# Side-chain replacements in a minibinder against an acyl-ACP thioesterase hotdog domain protein

Target sequence: MAVVFTRTFRVPDEDIDRQQHVNNVAFVRYVQDTAVAHWRAIAPADMQAAFTWVVRRHEIDYLRPGLPGDELEARTWVGEPSAATWERFTEISRPADGQLLVKCRTVWVLLDATTLRPRRVDARMTDLLGGGETPAE

Starting binder sequence: GEEEELDKNENGETYVEMFAREARRRVRRLGKPVTRDELREVIAGVVRDQFPMTDPSSQAFKNIVEFIFEEYLAQ

The two are predicted to dock like this:
Amino acid sequence: MAVVFTRTFRVPDEDIDRQQHVNNVAFVRYVQDTAVAHWRAIAPADMQAAFTWVVRRHEIDYLRPGLPGDELEARTWVGEPSAATWERFTEISRPADGQLLVKCRTVWVLLDATTLRPRRVDARMTDLLGGGETPAE
Amino acid sequence: GEEEELDKNENGETYVEMFAREARRRVRRLGKPVTRDELREVIAGVVRDQFPMTDPSSQAFKNIVEFIFEEYLAQ
């Protein structure tokens, strides 16, 4: 069962482009920061020492622009693992007007931190993070 | 299996080989010789970019940097 992790943050001024919108590349950073925060909040120290993750793929829908000074909410959860890969979903919204700004699906690859070789996602990790269900609307 | 297919990219490179190649690209961009310590700093930059879930102050981060450093020198 998927566990939703939530993070809020204010858009830094340096992320605003010449059109007065949040730079699209900055949203990729927000997505990654949210996944990092989730992992660090819940993964035991031994897992963080033994494993690391690399991104294989981001699929991002830019639905509405972020604006200067926006306070944003990122919600993230994992989908189904497949061998050494695990999909993660992230939605970034603006609570002030209830608008969804970005939807993202990221495919992460689990690596052994010592050998940097792909490692199978096991039951301990799925028990920790959940997976396989989209949060209720 | 599927782990083995994920082990190498479309060019037949492992992750370590790919990141050593990226580090070599960054060194070339500097346009000057680098010391071994400077090379480690370039590699640390690659690791920060590619391993966002690994704490830069951790032993795991240092081990990854040294692993890529060894591959870089072997190339």
């Amino acid at each position: 069962m998927a566990v939703v992790f939530t993070r809020t943050f204010r858009v830094p001024d340096e992320d605003i482009d010449r059109q007065q919108h949040v730079n699209n590349v900055a949203f990729v950073r927000y997505v990654q920061d949210t996944a990092v925060a989730h992992w660090r909040a819940i993964a035991p120290a031994d897992m963080q020492a033994a494993f690391t993750w690399v991104v294989r793929r981001h699929e991002i829908d830019y639905l509405r622009p972020g604006l200067p000074g926006d306070e944003l909410e990122a919600r993230t959860w994992v989908g189904e693992p497949s061998a050494a890969t695990w999909e993660r979903f992230t939605e970034i919204s603006r609570p002030a007007d209830g608008q969804l700004l970005v939807k993202c699906r990221t495919v992460w690859v689990l690596l052994d931190a010592t050998t940097l070789r792909p490692r199978r996602v096991d039951a301990r990790m799925t028990d920790l993070l959940g997976g396989g269900e989209t949060p209720a609307e | 299996g599927e782990e083995e297919e994920l082990d190498k990219n479309e060019n037949g490179e492992t992750y370590v080989e790919m990141f050593a190649r990226e580090a070599r690209r960054r060194v070339r961009r500097l346009g000057k010789p680098v010391t071994r310590d400077e090379l480690r700093e370039v590699i640390a930059g690659v690791v920060r970019d590619q391993f966002p879930m690994t704490d830069p102050s951790s032993q795991a981060f240092k081990n990854i940097v040294e692993f890529i450093f060894e591959e870089y020198l072997a190339q």

The target was an acyl-ACP thioesterase N-terminal hotdog domain-containing protein from Planctomycetia, and the binder was a 75-residue minibinder. The site on the target comprised a helical stretch bearing Ala35, Val36, Trp39 and Arg40, strand residues including Thr52, Trp53, Val54 and Trp108, and loops around Ala83 and from Ala113 to Arg120.

All structures and outcomes described here were computed rather than measured. Each trial was compared with the baseline, meaning the best design up to that point.

## Leucine in place of Phe19 and glutamine in place of Ile64

The variant with leucine in place of Phe19 and glutamine in place of Ile64 was predicted to keep roughly the starting affinity. In the binder's second helix, Phe19 had rested on target Val54, whereas leucine only grazed target Leu116. In the fourth helix, glutamine retained isoleucine's contact with Leu116 and hydrogen-bonded to the backbone of target Ala113. Elsewhere, binder Pro52 gained a backbone hydrogen bond but, like Phe51 and Phe67, lost some packing. Gains and losses may have cancelled, and neither replacement was kept.

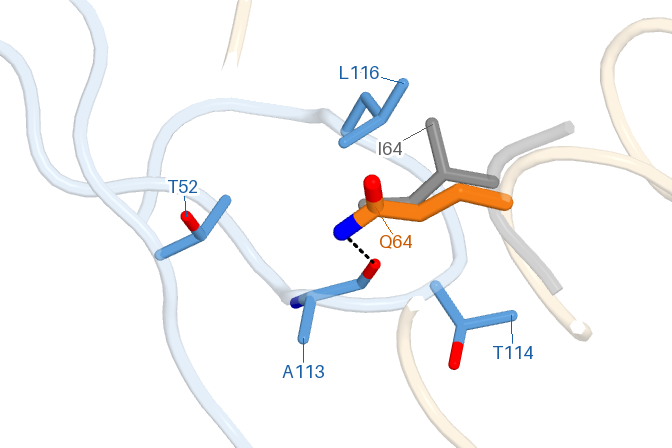
Glutamine (orange) in place of binder Ile64 (gray), with target Thr52, Ala113, Thr114 and Leu116 (blue). The close-ups each come from a single predicted structure, whose polar contacts are dashed; some don't hold up in repeat predictions, and the text doesn't count them.

## Tyrosine in place of Phe51

With tyrosine in place of Phe51, the binder was expected to bind more loosely. This loop phenylalanine had lain against target Thr52, Val54 and Leu116. An added hydroxyl may be costly to bury in such a largely nonpolar patch, but the variant could not be placed reliably on the target, so its contacts were unknown. The baseline stood.

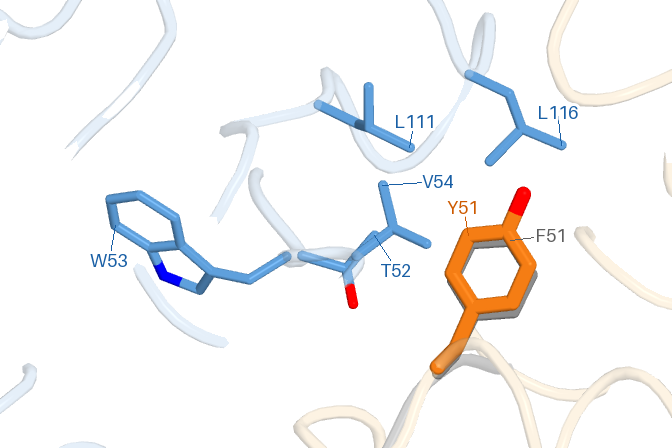
Tyrosine in place of binder Phe51, with target Thr52, Val54 and Leu116.

## Valine in place of Glu3 and methionine in place of Ile64

Predicted binding improved with valine in place of Glu3 and methionine in place of Ile64. In the first helix, Glu3 had formed a salt bridge with target Arg120; valine instead packed against that arginine and target Ala83 and Pro118. Methionine preserved the contact with target Leu116, which binder Ile68 now also reached, and the backbone of binder Pro52 hydrogen-bonded to target Arg40. Broader packing plausibly outweighed the lost salt bridge, although neither replacement could be credited alone. Both entered the baseline.

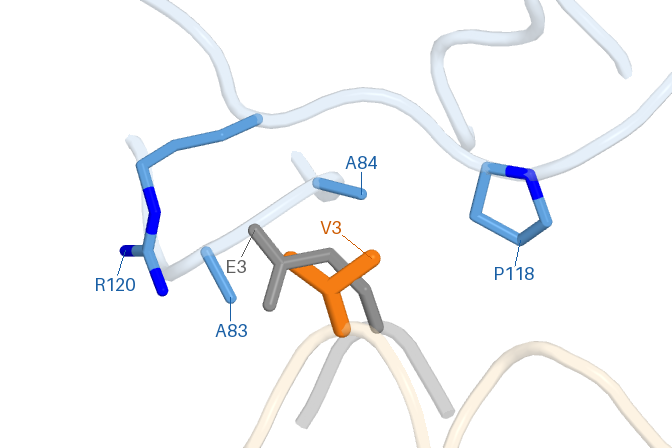
Valine in place of binder Glu3, with target Ala83, Pro118 and Arg120.

## Leucine in place of Phe67

For leucine in place of Phe67, the prediction was better binding. Both side chains reached from the fourth helix to target Thr115 and Leu116, so the contacts did not explain the gain. The smaller aliphatic group may simply have fitted this loop more comfortably. Leucine was carried forward.

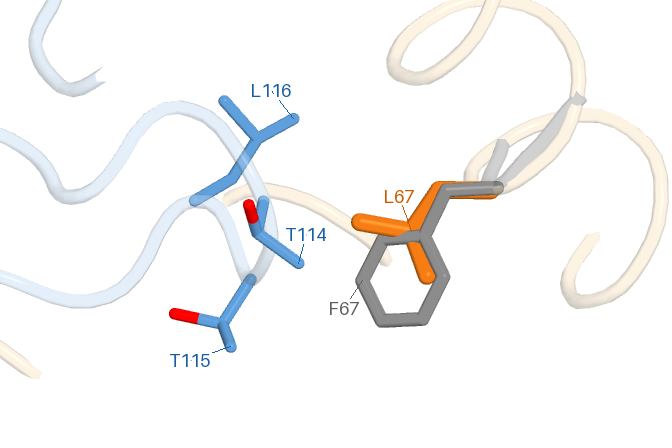
Leucine in place of binder Phe67, with target Thr114, Thr115 and Leu116.

## Tyrosine in place of Met53

The variant with tyrosine in place of Met53 was predicted to lose a great deal of affinity. This loop methionine had nestled among target Ala35, Val36, Trp39, Trp53 and Trp108. Tyrosine met the same residues, but the hydrogen bond between binder Pro52 and target Arg40 disappeared, while binder Met64 gained contact with target Thr52. A rigid, polar-tipped ring probably suited the hydrophobic pocket less well than a flexible chain. Methionine was retained.

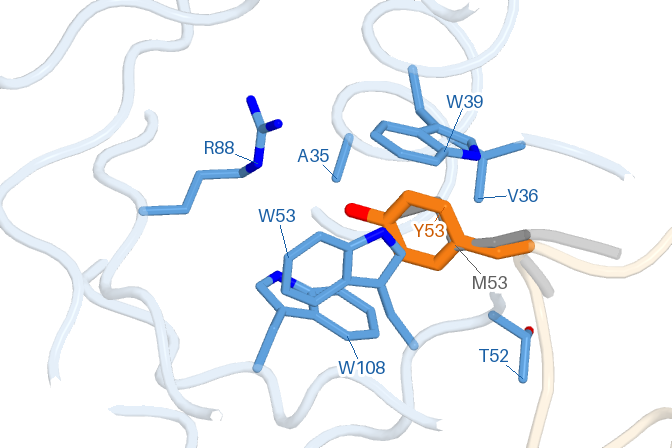
Tyrosine in place of binder Met53, with target Ala35, Val36, Trp39, Trp53 and Trp108.

## Valine in place of Thr54

With valine in place of Thr54, the modelled binder held the target less tightly. The loop threonine had hydrogen-bonded to target Thr52, whereas valine merely brushed target Thr52 and Arg40. Binder Ile68 also lost contact with target Leu116. Because valine resembles threonine in shape, the missing hydroxyl was the likely cause. The replacement was dropped.

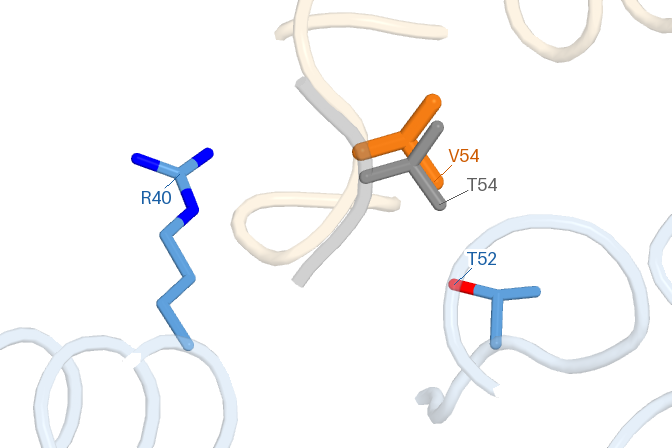
Valine in place of binder Thr54, with target Arg40 and Thr52.

## Glutamate in place of Asp7

Computed binding held about steady with glutamate in place of Asp7. The longer acid preserved the salt bridge from the first helix to target Arg117 but gave up packing against that arginine and target Pro118, suggesting that this packing mattered little. Aspartate stayed.

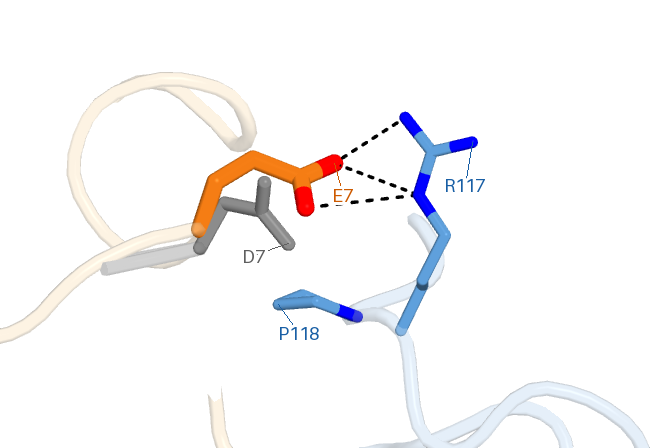
Glutamate in place of binder Asp7, with target Arg117 and Pro118.

## Valine in place of Asp7 and serine in place of Met53

For valine in place of Asp7 together with serine in place of Met53, the prediction was far worse binding. Valine touched target Val109 and Pro118 but could not pair with Arg117, a role that binder Glu4 took over. Serine made a backbone hydrogen bond to target Arg40 yet reached only Val36 in the pocket, and binder Leu6 lost much of its packing. The emptied pocket was a plausible cause, though the paired replacements could not be separated. Both were discarded.

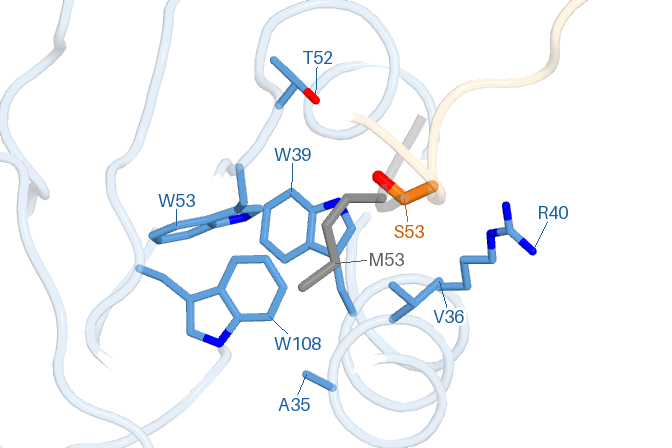
Serine in place of binder Met53, with target Val36, Trp39, Arg40, Trp53 and Trp108.

## Tyrosine in place of Phe19

The variant with tyrosine in place of Phe19 was expected to have about the affinity of the baseline. By this stage Phe19 only skimmed target Val54, and tyrosine did likewise, apparently giving the hydroxyl little to engage or disturb. Phenylalanine remained.

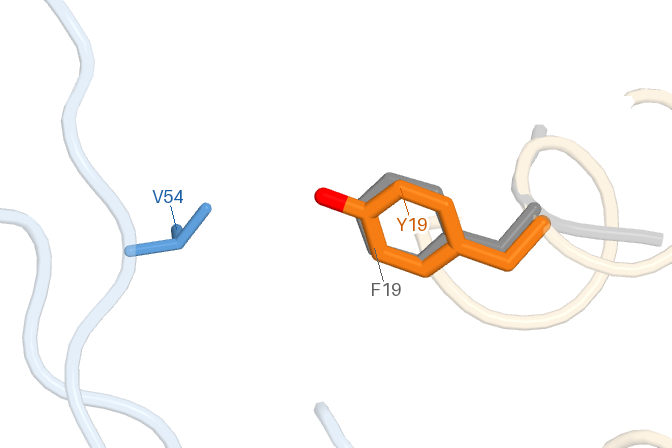
Tyrosine in place of binder Phe19, with target Val54.

## Leucine in place of Phe51

With leucine in place of Phe51, the binder was predicted to bind much more tightly. In the baseline, phenylalanine had contacted target Thr52, Leu111 and Leu116; leucine exchanged Leu111 for target Val54. In addition, binder Phe19 settled against target Leu116, and binder Met64 against target Thr52. A smaller but still nonpolar side chain may have let the surrounding surfaces close together, consistent with the poorer result for tyrosine. This variant became the baseline.

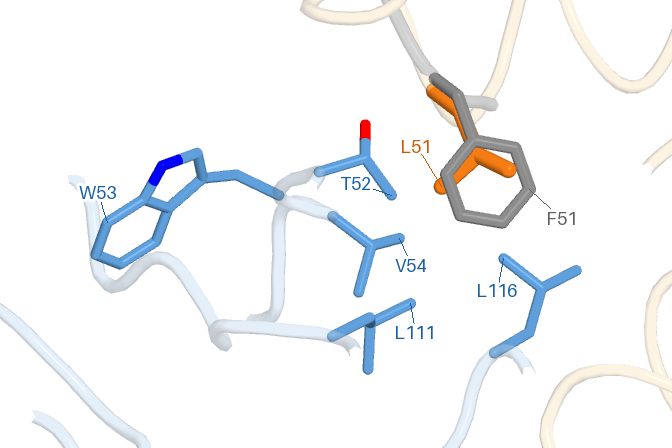
Leucine in place of binder Phe51, with target Thr52, Val54, Leu111 and Leu116.

## Leucine in place of Asp49

Modelled binding was essentially steady with leucine in place of Asp49. This third-helix aspartate had made only glancing contact with target Gln32, and leucine found no consistent partner, so its hydrophobic surface presumably went unused. It was not adopted.

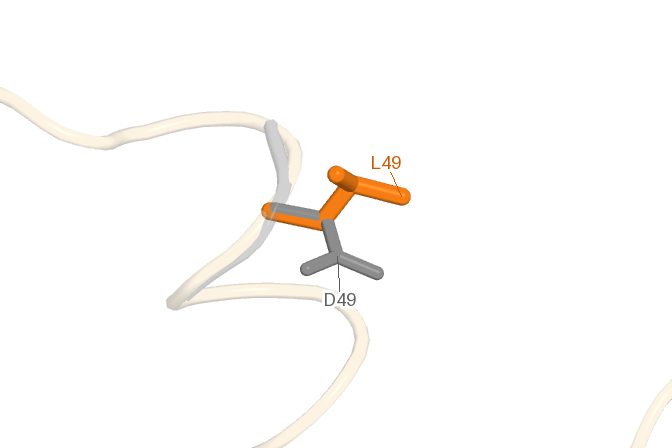
Leucine in place of binder Asp49, with no target residue near enough to be drawn.

## Glutamate in place of Asp49

For glutamate in place of Asp49, the prediction was little change in binding. Despite its extra reach, glutamate also just grazed target Gln32, which again suggested a peripheral position. The baseline was unchanged.

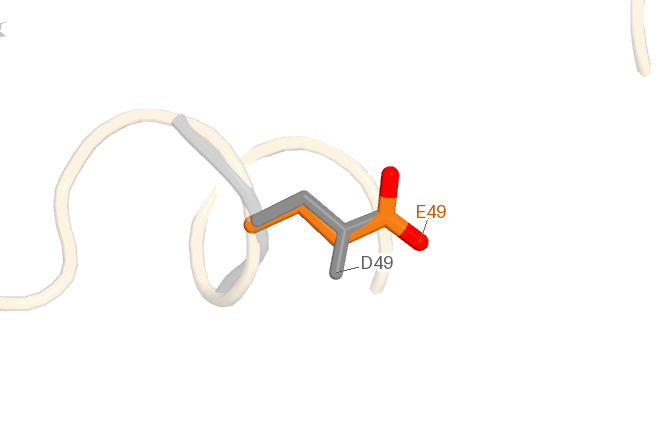
Glutamate in place of binder Asp49, with no target residue close enough to appear.

## Glutamate in place of Asp7, alongside binder Leu51

Glutamate in place of Asp7, now in the baseline containing Leu51, was predicted to leave affinity about the same. As before, the salt bridge to target Arg117 survived while the packing was lost. A new salt bridge between binder Glu2 and target Arg120 brought no evident net benefit, and aspartate was kept.

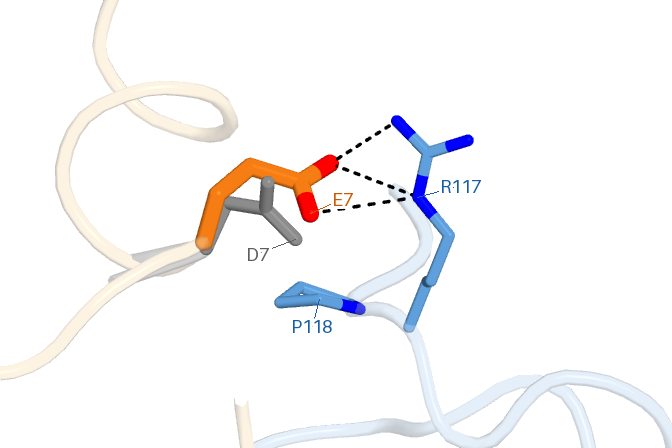
Glutamate in place of binder Asp7, beside target Arg117 and Pro118.

## Tryptophan in place of Asp7 and tyrosine in place of Pro52

With tryptophan in place of Asp7 and tyrosine in place of Pro52, the binder was expected to bind far more loosely. Tryptophan lay against target Pro118 but forfeited the salt bridge to Arg117. Tyrosine kept proline's contacts with target Val36 and Trp108 and hydrogen-bonded to target Gln32, but the backbone bond to Arg40 was lost. Binder Leu51 also withdrew from target Thr52 and Val54. Removing proline may have reshaped the loop, although either replacement could have driven the loss. Neither was retained.

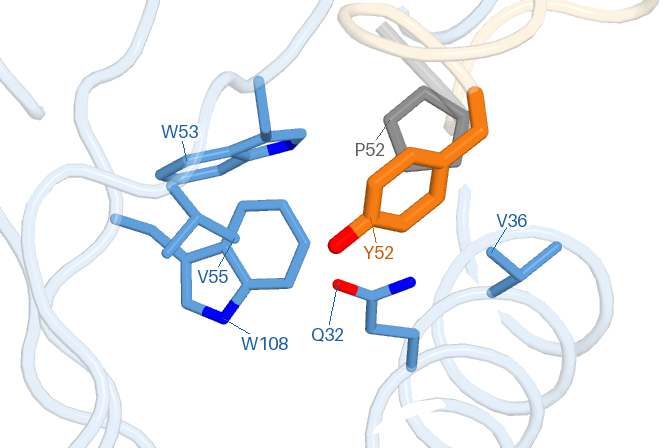
Tyrosine in place of binder Pro52, with target Gln32, Val36 and Trp108.

## Proline in place of Glu2

Predicted binding stayed roughly level with proline in place of Glu2. Glutamate had packed against target Ala83, which proline touched only lightly. Proline is often tolerated at the start of a helix, and this contact apparently contributed little. The baseline stood.

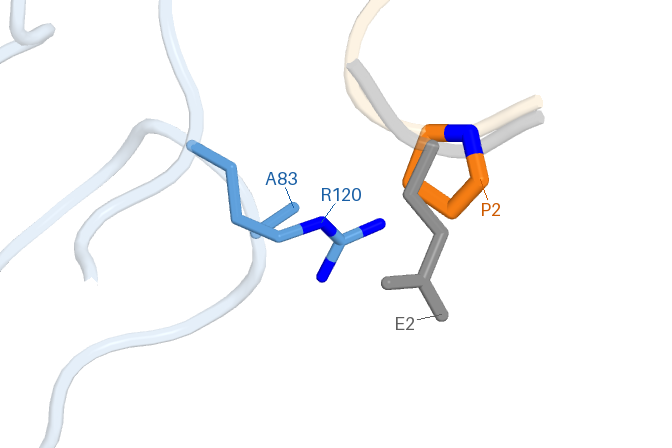
Proline in place of binder Glu2, with target Ala83 and Arg120.

## Lysine in place of Leu51 and isoleucine in place of Met53

For lysine in place of Leu51 with isoleucine in place of Met53, the prediction was much weaker binding. No dependable model of the complex emerged, so only the former contacts offered guidance. Lysine would have brought a charge to the patch around target Val54 and Leu116, and branched isoleucine might have fitted poorly in methionine's tryptophan-lined pocket. Their separate effects were unresolved, and both were rejected.

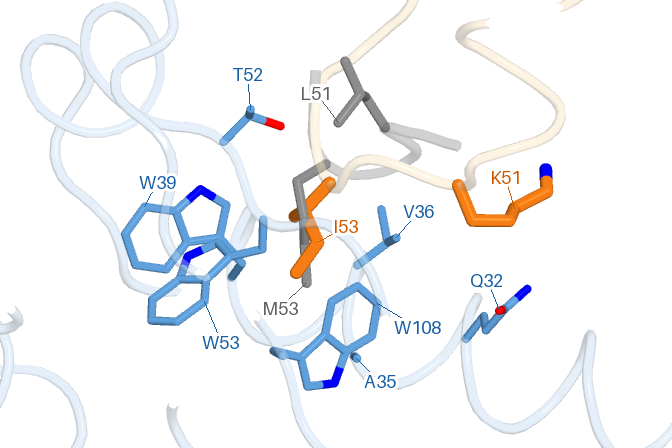
Lysine in place of binder Leu51 and isoleucine in place of Met53, with target Val36, Trp39, Thr52, Trp53 and Trp108.

## The resulting design and what the predictions favored

The best design carried valine in place of Glu3, leucine in place of Phe51, methionine in place of Ile64 and leucine in place of Phe67. It ranked far above the start in predicted binding, and its interface was modelled with confidence.

Final binder sequence: GEVEELDKNENGETYVEMFAREARRRVRRLGKPVTRDELREVIAGVVRDQLPMTDPSSQAFKNMVELIFEEYLAQ

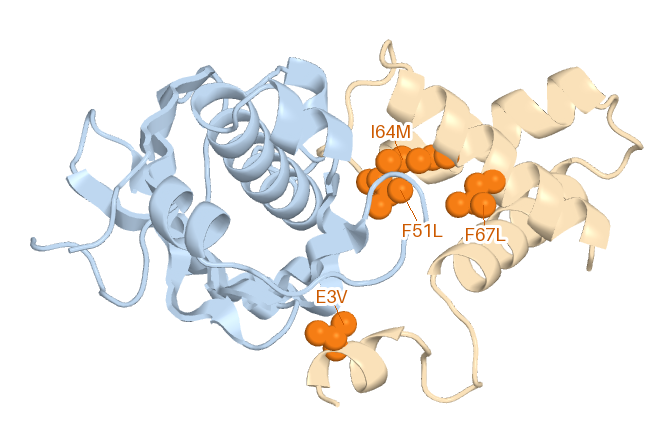
The whole final complex, with the target in pale blue, the binder in pale orange and side chains differing from the start as orange spheres.

The predictions responded most strongly to the binder loop spanning positions 51 to 54. They favored a compact hydrophobic leucine at 51, a flexible methionine at 53 in the target's tryptophan-lined pocket, and threonine at 54 to hydrogen-bond with target Thr52. Binder Pro52 supplied packing and a backbone bond to target Arg40, though it was never varied alone.

Around target Leu116, the favored design gathered nonpolar side chains from binder positions 16, 19, 51, 64, 67 and 68, with leucine preferred to phenylalanine at 67, while binder Tyr15 covered target Val54 and Leu111. In the first helix, Val3 and Leu6 packed around target Pro118, and either acid at position 7 paired with target Arg117. Binder Val3 and Met64 were supported only as a pair, and the replacements tried at positions 2, 19 and 49 made little difference.

The predictions disfavored tyrosine at binder position 51 or 53 and valine at 54. With less certainty, because these changes came in pairs, they also argued against a charge at 51, a small or branched residue at 53, and removal of Pro52 or the acid at 7.